# Side-chain replacements in a nanobody designed against a CBS domain-containing protein

Target, a CBS domain-containing protein from Methanosarcinales: MPENYSDIFIRDIMTQDVIAVHEDDPVEHIFELFDKYHFNTYPVVNNEGKLTGIIDQDIMLEIIMFHRIPCTKHTHMAAVRSLGESAREIMIPHPVTISPDENLHDAADMMLKHHINRVCVVENDKLVGIISKKNIISEVYKRKEVE

Starting nanobody, numbered sequentially along its chain: QVQLVESGGGLVQAGGSLRLSCAASGNITKIYRMGWYRQTPGSQRELVATIHYIDNRPAGNTNYVDSVKGRFTISGDNAKNTVYLQMSSLKPEDTAVYYCNLFLATVRGGPVQVYWGQGTQVTVSS

In silico complex, binder last:
């Protein structure tokens, strides 16, 4: 019989150490984060730590293609700086979120319904983590090994 | 708990210089951003300068509001969790209370943590 996974809570499987971006951070810093770290999505927060948006790799590619940034002399960051834009201006506002008290099945349903790979986890209007398809798949695999 | 302690404010004549410092102490986990804001009575706090951290180190990536570019420099001390604002060619319009700001990453499912200092007054006389 397949398990419904109702006893596996998001707080227990989510990525808990998340670097958030501030709304006022320059786009050039966001490029540095994508270059330095292997995250595909960065949540955006305000001065109170509340989630206000997300920035993913697709947004960064759109900026590159729309502004026709030259690649010939490693001028990528210089071209980005000349835009003068911040995270607030490029983010996807009002992202879909989930509570850490929901279960693995709820997270999977949300990801499939909205065609997304990652969901910000919010508790009391504050960012507390990110849950991904990889987190879910890894947890299911782990449980099969114990059985 | 985290505390931020600003110092270095004061009275200076136009054209002069000041160096502000902000030391972070307490249970400091993973810093990703420190910065300086300023505020005059009746106005919202204005971003002045930020320095970003990569791998818990001030990485040298900095941002400035246009009105201070070329006059102010933000820098960090990796050993002390301290940032500095070197203020040169000061103008009367730089008069404000300067606040230090610290952002920590989420840790163990806790929320993003944002801290502010108490502020230090900078007064530039003409």
């Amino acid at each position: 019989m397949p398990e419904n996974y109702s006893d596996i809570f998001i707080r227990d499987i989510m990525t808990q150490d998340v670097i958030a971006v501030h709304e006022d951070d320059p786009v050039e810093h966001i490029f540095e984060l994508f270059d330095k770290y292997h995250f595909n999505t960065y949540p955006v927060v305000n001065n109170e730590g509340k989630l206000t948006g997300i920035i993913d790799q697709d947004i960064m590619l759109e900026i590159i293609m729309f502004h026709r940034i030259p690649c010939t002399k490693h001028t990528h960051m210089a071209a980005v700086r000349s835009l003068g834009e911040s995270a607030r201006e490029i983010m996807i506002p009002h992202p879909v979120t989930i509570s850490p008290d929901e279960n693995l099945h709820d997270a999977a349903d949300m990801m499939l319904k909205h065609h997304i790979n990652r969901v910000c986890v919010v508790e009391n209007d504050k960012l507390v983590g990110i849950i991904s398809k990889k987190n879910i798949i890894s947890e299911v695999y782990k449980r099969k090994e114990v059985e | 708990q985290v505390q931020l302690v600003e110092s270095g404010g004061g009275l200076v004549q136009a054209g002069g210089s000041l160096r502000l410092s902000c030391a972070a102490s307490g249970n400091i986990t993973k810093i990703y951003r420190m910065g300086w804001y300023r505020q005059t009575p009746g106005s919202q706090r204005e971003l002045v300068a930020t320095i970003h951290y990569i791998d818990n180190r001030p990485a040298g990536n900095t941002n400035y509001v246009d009105s201070v570019k070329g006059r102010f420099t933000i820098s960090g001390d990796n050993a002390k969790n301290t940032v500095y604002l070197q203020m040169s060619s000061l103008k009367p319009e730089d008069t404000a209370v300067y606040y230090c700001n610290l952002f920590l990453a989420t840790v163990r499912g806790g929320p993003v943590q944002v801290y502010w200092g108490q502020g230090t007054q900078v007064t530039v006389s003409s």

Every structure and outcome here is computed, so the verdicts reflect predicted interfaces rather than measured affinities.

## Step 1: D55T

Q: Following D55T in CDR2, how does the binder compare with the starting sequence?

A: It is predicted to bind worse. Binder D55 forms a salt bridge with target K36 and hydrogen bonds with target Y37, at the end of a helix. With threonine, the binder cannot be placed reliably. The branched side chain may fit poorly here, but there are no new contacts to confirm that. The starting design remains the parent sequence.

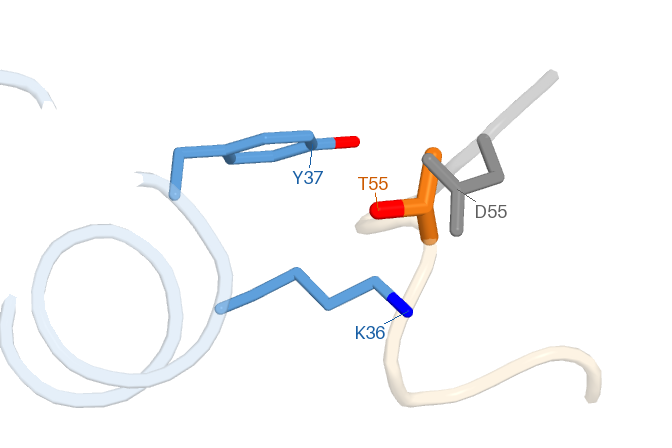
D55T laid onto the earlier pose, with the old side chain gray, the new one orange, and target K36 and Y37 blue. These views use one predicted model apiece and draw its polar contacts as dashes; some don't hold up in repeat predictions, and the text doesn't count them.

## Step 2: P111Y

Q: Does P111Y in CDR3 make this a better or a worse binder?

A: A far worse binder, by prediction. Binder P111 rests against K126 on a target strand, whereas the tyrosine variant has no dependable docking arrangement. Proline restricts the backbone, so a bulky, more flexible residue may undo the loop shape that suits this strand. P111 stays.

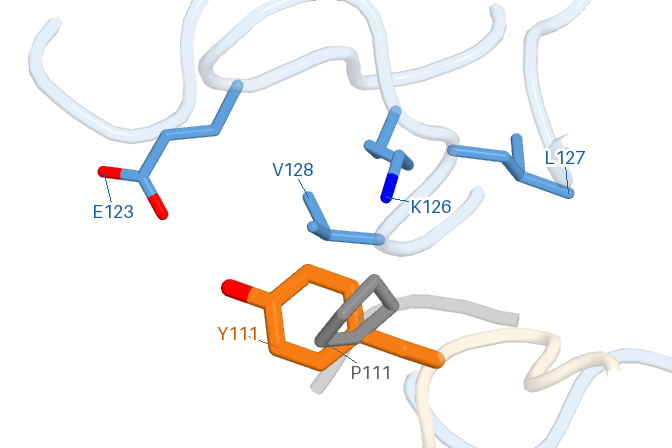
P111Y laid onto the earlier pose, beside target E123, K126, L127 and V128.

## Step 3: T106I

Q: Does T106I in CDR3 give better affinity than the parent sequence has?

A: Yes, better predicted affinity. Isoleucine gives up threonine's side-chain hydrogen bonds to the backbone of target Q16 and V18. It keeps the main-chain pairing with V18 and the packing against target L127 and V128, and now also leans on V18. Nearby, binder R108 and G109 both pair backbone to backbone with target Q16.

A larger nonpolar side chain probably suits these hydrophobic strand residues better than a hydroxyl does. T106I joins the parent sequence.

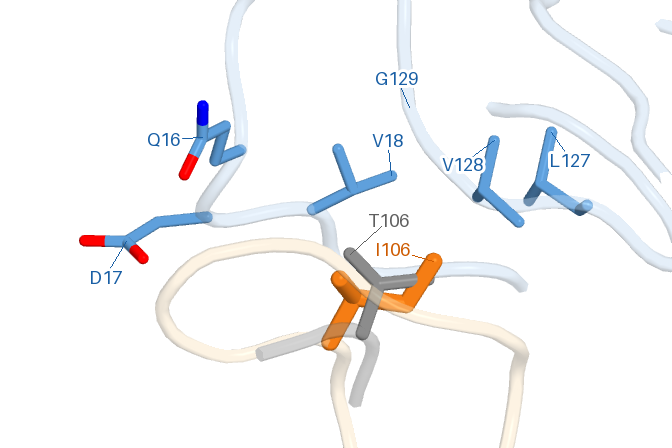
T106I among target Q16, D17, V18, L127, V128 and G129.

## Step 4: A105S

Q: Is A105S in CDR3 likely to improve, impair or maintain binding?

A: It is expected to impair binding. Alanine and serine both only graze target V18, so the contacts do not explain the result. One possibility is that the added hydroxyl sheds water without finding a hydrogen-bond partner. A105 is retained.

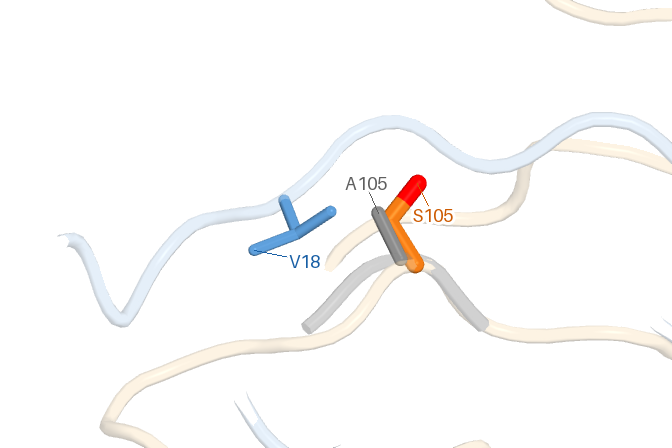
A105S next to target V18.

## Step 5: Q113N

Q: Does Q113N in CDR3 weaken binding?

A: Yes, it is predicted to. Neither side chain holds a lasting contact with the target. Elsewhere in the loop, however, binder R108 loses its backbone hydrogen bonds to target Q16 and D17, and binder G109 loses its pairing with Q16. This suggests that position 113 helps shape CDR3 without itself engaging the target. Q113 stays.

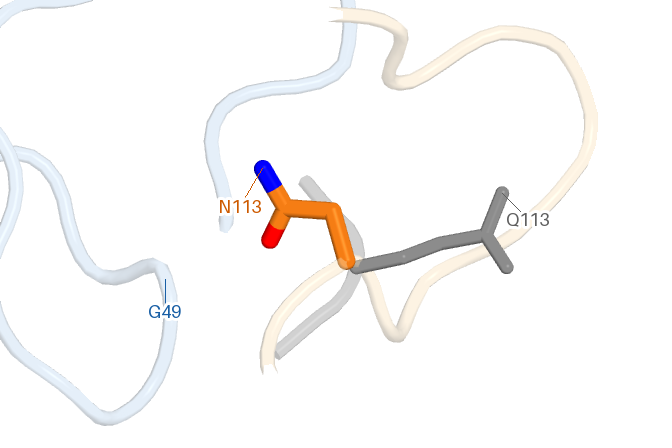
Q113N with target G49.

## Step 6: H52N

Q: Is H52N in CDR2 harmful or helpful?

A: Helpful, according to the prediction. Histidine hydrogen-bonds to target D25 and lies against both D25 and H29. Asparagine keeps the bond and the H29 contact but no longer presses on D25, while binder N63 loses its contact with target P26.

No new contact explains the gain, although the smaller amide may supply the same hydrogen bond with less crowding. The parent sequence now carries H52N+T106I.

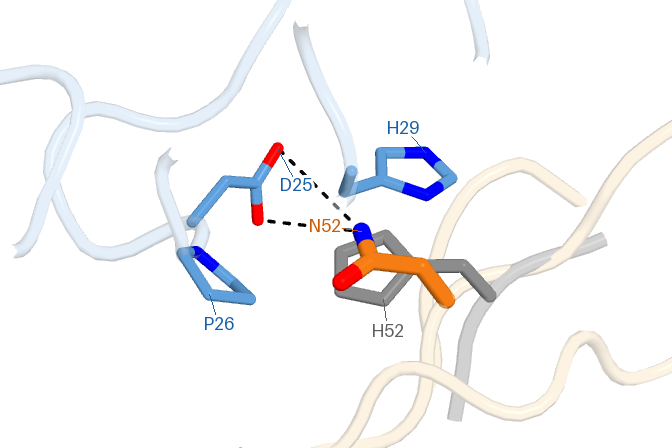
H52N beside target D25, P26 and H29.

## Step 7: I31N

Q: Following I31N in CDR1, how does binding compare with that of the parent sequence?

A: The variant is predicted to bind better. Isoleucine has no stable partner on the target, whereas asparagine hydrogen-bonds to target Y37. The wider interface also rearranges. Binder A105 and V107 gain main-chain pairing with target A20 and V18, respectively, and binder I106 settles against target D17. Binder Y32 gives up its contacts with target I19, V21 and D25.

The benefit may come from the new polar bond, from the shifted alignment of CDR3 along the target strand, or from both. The parent sequence becomes I31N+H52N+T106I.

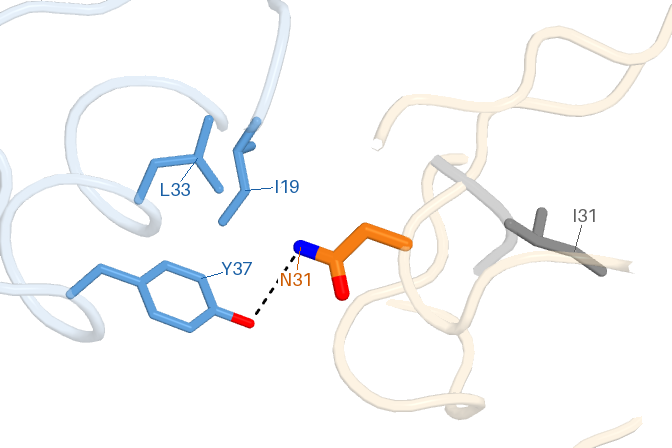
I31N near target I19, L33 and Y37, with the old binder laid onto the new pose.

## Step 8: F103S

Q: Would you expect F103S in CDR3 to produce a better or a worse binder?

A: A much worse one, as modelled. The ring of binder F103 sits against target V21, H22 and V45, and with serine no trustworthy placement emerges. A small polar side chain presumably cannot cover this largely nonpolar patch, which points to the ring as an anchor. F103 is kept.

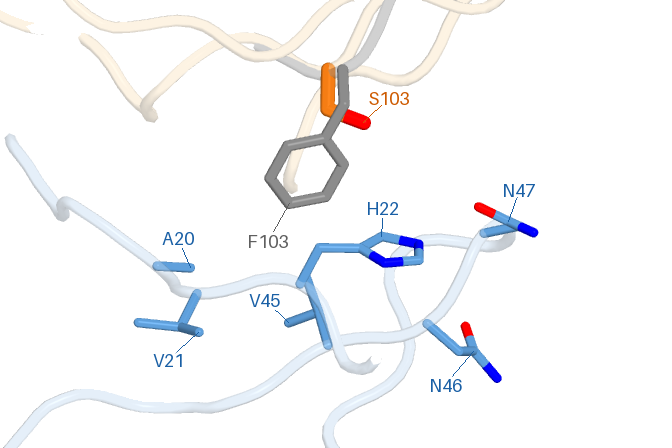
F103S with target A20, V21, H22, V45, N46 and N47.

## Step 9: D55S

Q: Does D55S in CDR2 raise affinity above that of the parent sequence?

A: No, predicted affinity is about equal. Aspartate's packing and salt bridge with target K36 disappear, as does its hydrogen bond to target Y37. Serine instead bonds to K36 through its own backbone, while binder R57 gains a salt bridge with target D35 and rests against K36.

These contacts may offset the losses. The charge at position 55 therefore looks dispensable, and threonine's earlier setback may reflect its branching or the different parent sequence. D55 stays.

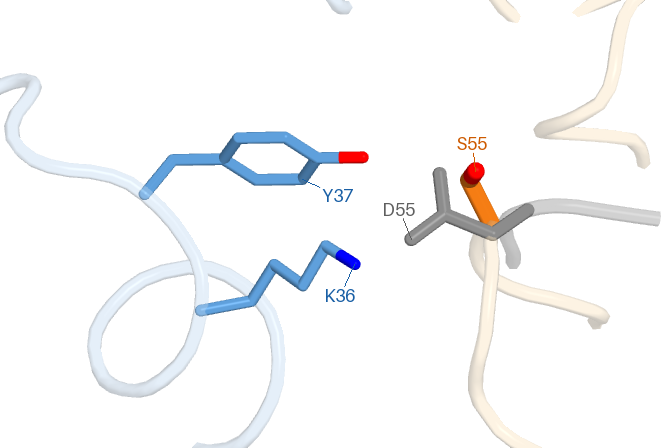
D55S beside target K36 and Y37.

## Step 10: V114W

Q: Should V114W in CDR3 improve, impair or maintain binding?

A: It is predicted to impair binding severely. Valine simply lies against target N47. Tryptophan keeps that contact, hydrogen-bonds to the N47 backbone and reaches target E48, and binder N61 gains a bond to target E28. However, the binder's framework Y37 loses its hydrogen bond to N47, and binder D55 loses its bond to the target's own Y37.

The large ring may push the binder out of a better seating, despite the added contacts. V114 is retained.

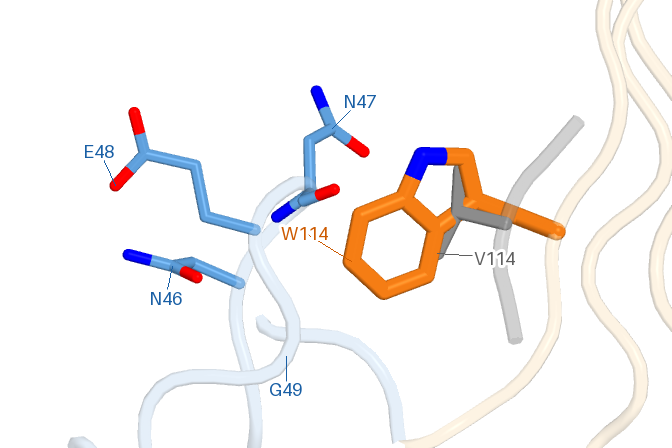
V114W against target N46, N47, E48 and G49.

## Step 11: R33F

Q: Does R33F in CDR1 weaken binding?

A: Yes, the predicted weakening is large. Binder R33 lies along target H22 and forms a salt bridge with target D25, while the phenylalanine variant cannot be docked with confidence. An aromatic ring might still meet the histidine, but it offers no positive charge to this acidic loop, which plausibly accounts for the loss. R33 stays.

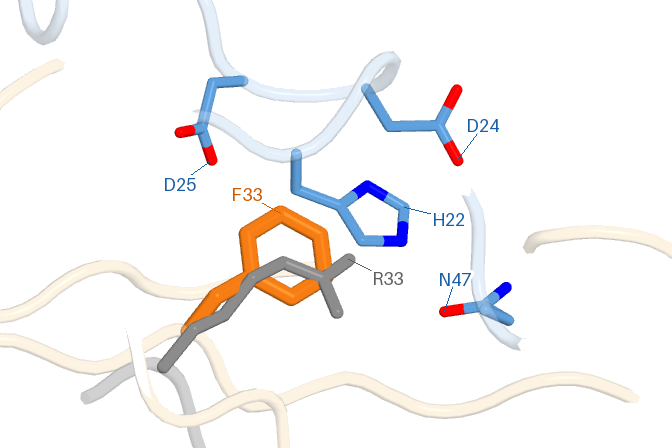
R33F with target H22, D24, D25 and N47.

## Step 12: G109D

Q: Is G109D in CDR3 harmful or helpful?

A: Neither, apparently, as computed binding is about the same. Glycine only brushes target M14, Q16 and V128, and aspartate makes just a glancing contact with Q16. The position seems peripheral enough to accept a charge without profiting from it. The parent sequence keeps G109.

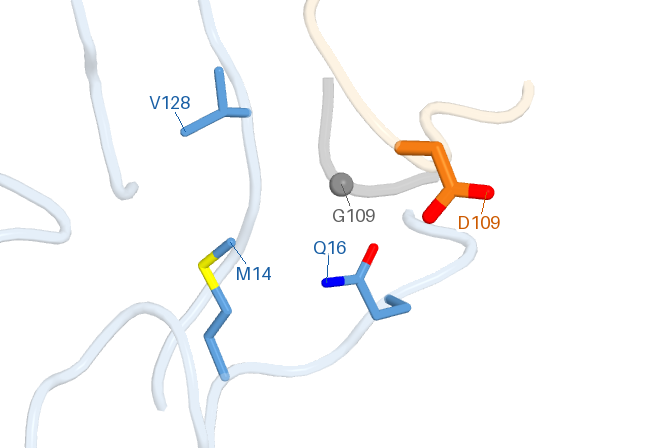
G109D near target M14, Q16 and V128.

## Step 13: N101T

Q: After N101T in CDR3, how does the binder compare with the parent sequence?

A: It is expected to bind worse. Asparagine lightly touches target N47, and threonine has no persistent target contact. Binder Y37 trades its hydrogen bond to N47 for simple packing there and bonds to target D24, while binder R33 gains a bond to target H22.

These mixed changes give no clear explanation, though N101 may help orient binder Y37 toward N47. The replacement is dropped.

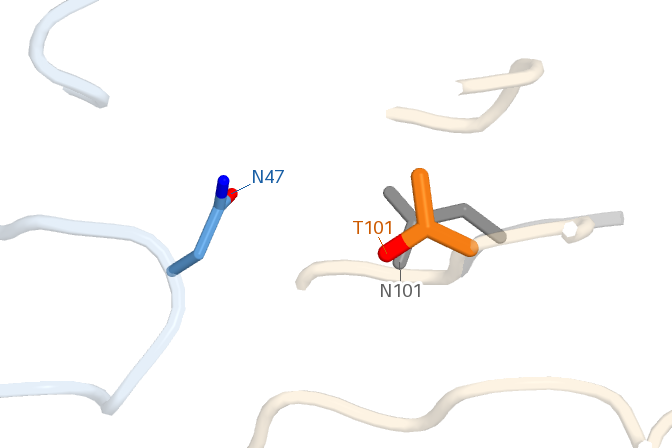
N101T beside target N47.

## Step 14: N52L

Q: Does N52L in CDR2 turn this into a better or a worse binder?

A: A far worse binder, the prediction says. Binder N52 hydrogen-bonds to target D25 and touches target H29, whereas leucine yields no reliable complex. Histidine and asparagine can both donate a hydrogen bond to the aspartate. Leucine cannot, so it may leave that charge poorly satisfied. N52 stays.

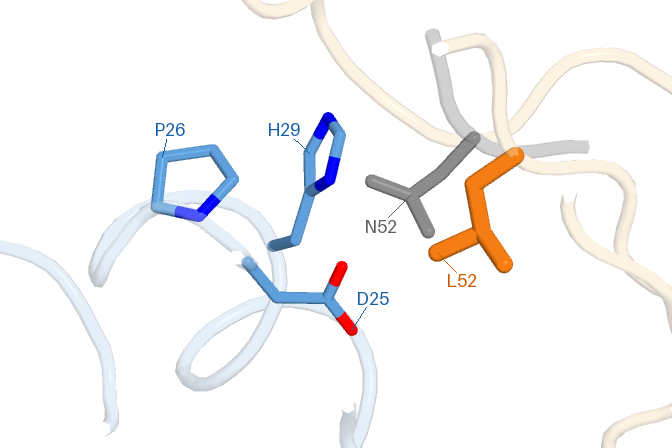
N52L with target D25, P26 and H29.

## Step 15: R57E

Q: Does R57E in CDR2 give better affinity than the parent sequence has?

A: No, modelled affinity is roughly unchanged. Neither arginine nor glutamate engages the target consistently. Although binder R57 reaches target D35 in the D55S variant, here it probably faces solvent, where reversing its charge matters little. R57 is kept.

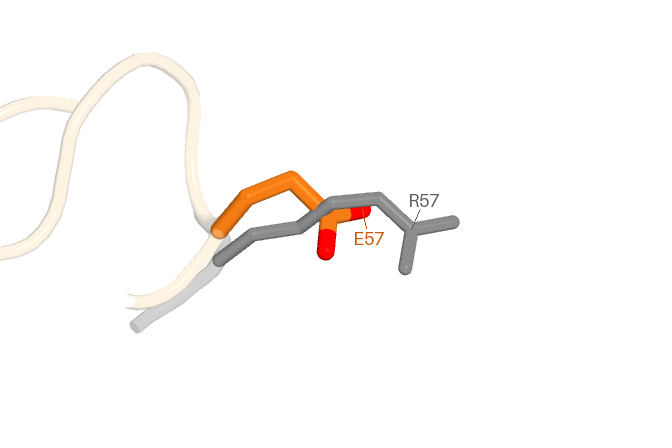
R57E, with no target residue close enough to be drawn.

## Step 16: R108N

Q: Would you estimate that R108N in CDR3 improves, impairs or maintains binding?

A: It is predicted to maintain binding. Asparagine loses arginine's salt bridge with target D17 but preserves the main-chain hydrogen bond with target Q16. The salt bridge seems to add little, perhaps because water competes for both charges. The replacement is not carried forward.

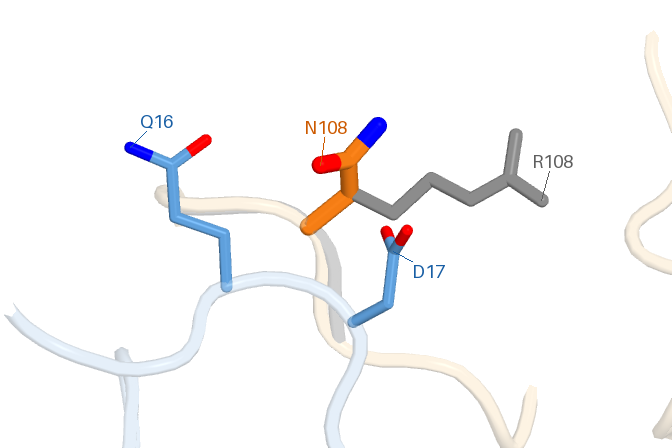
R108N beside target Q16 and D17.

## What this target wants from a binder

The best design carries I31N+H52N+T106I. Its interface is modelled with confidence, and it is predicted to bind far better than the starting nanobody.

Final sequence: QVQLVESGGGLVQAGGSLRLSCAASGNITKNYRMGWYRQTPGSQRELVATINYIDNRPAGNTNYVDSVKGRFTISGDNAKNTVYLQMSSLKPEDTAVYYCNLFLAIVRGGPVQVYWGQGTQVTVSS

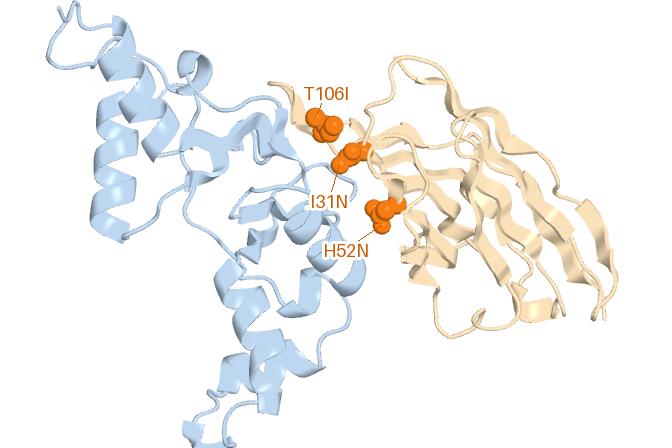
The whole final complex, with the target pale blue, the binder pale orange and the side chains of I31N+H52N+T106I as orange spheres.

The predictions favor polar partners for the target's acidic loop and the end of the neighboring helix. Target D25 is best served by a positive charge at binder position 33 and a compact hydrogen-bond donor at 52, while asparagine at 31 reaches target Y37. Binder I54 lies along the helix, though its role is untested, and position 55 accepts aspartate or serine.

In CDR3, the predictions favor nonpolar packing combined with backbone pairing. Binder F103 covers target V21, H22 and V45, and isoleucine is preferred to threonine at 106. The main chains of binder A105, V107 and R108 pair with target A20, V18 and Q16. Proline suits position 111 against target K126, and a compact valine suits 114 against target N47.

The predictions argue against hydrophobic replacements at binder positions 33 and 52, serine at 103 or 105, threonine at 55, and large aromatics at 111 or 114. They also favor keeping binder N101 and Q113, which appear to support other residues' contacts. Positions 57, 108 and 109 tolerate the charge changes tried, with no predicted gain.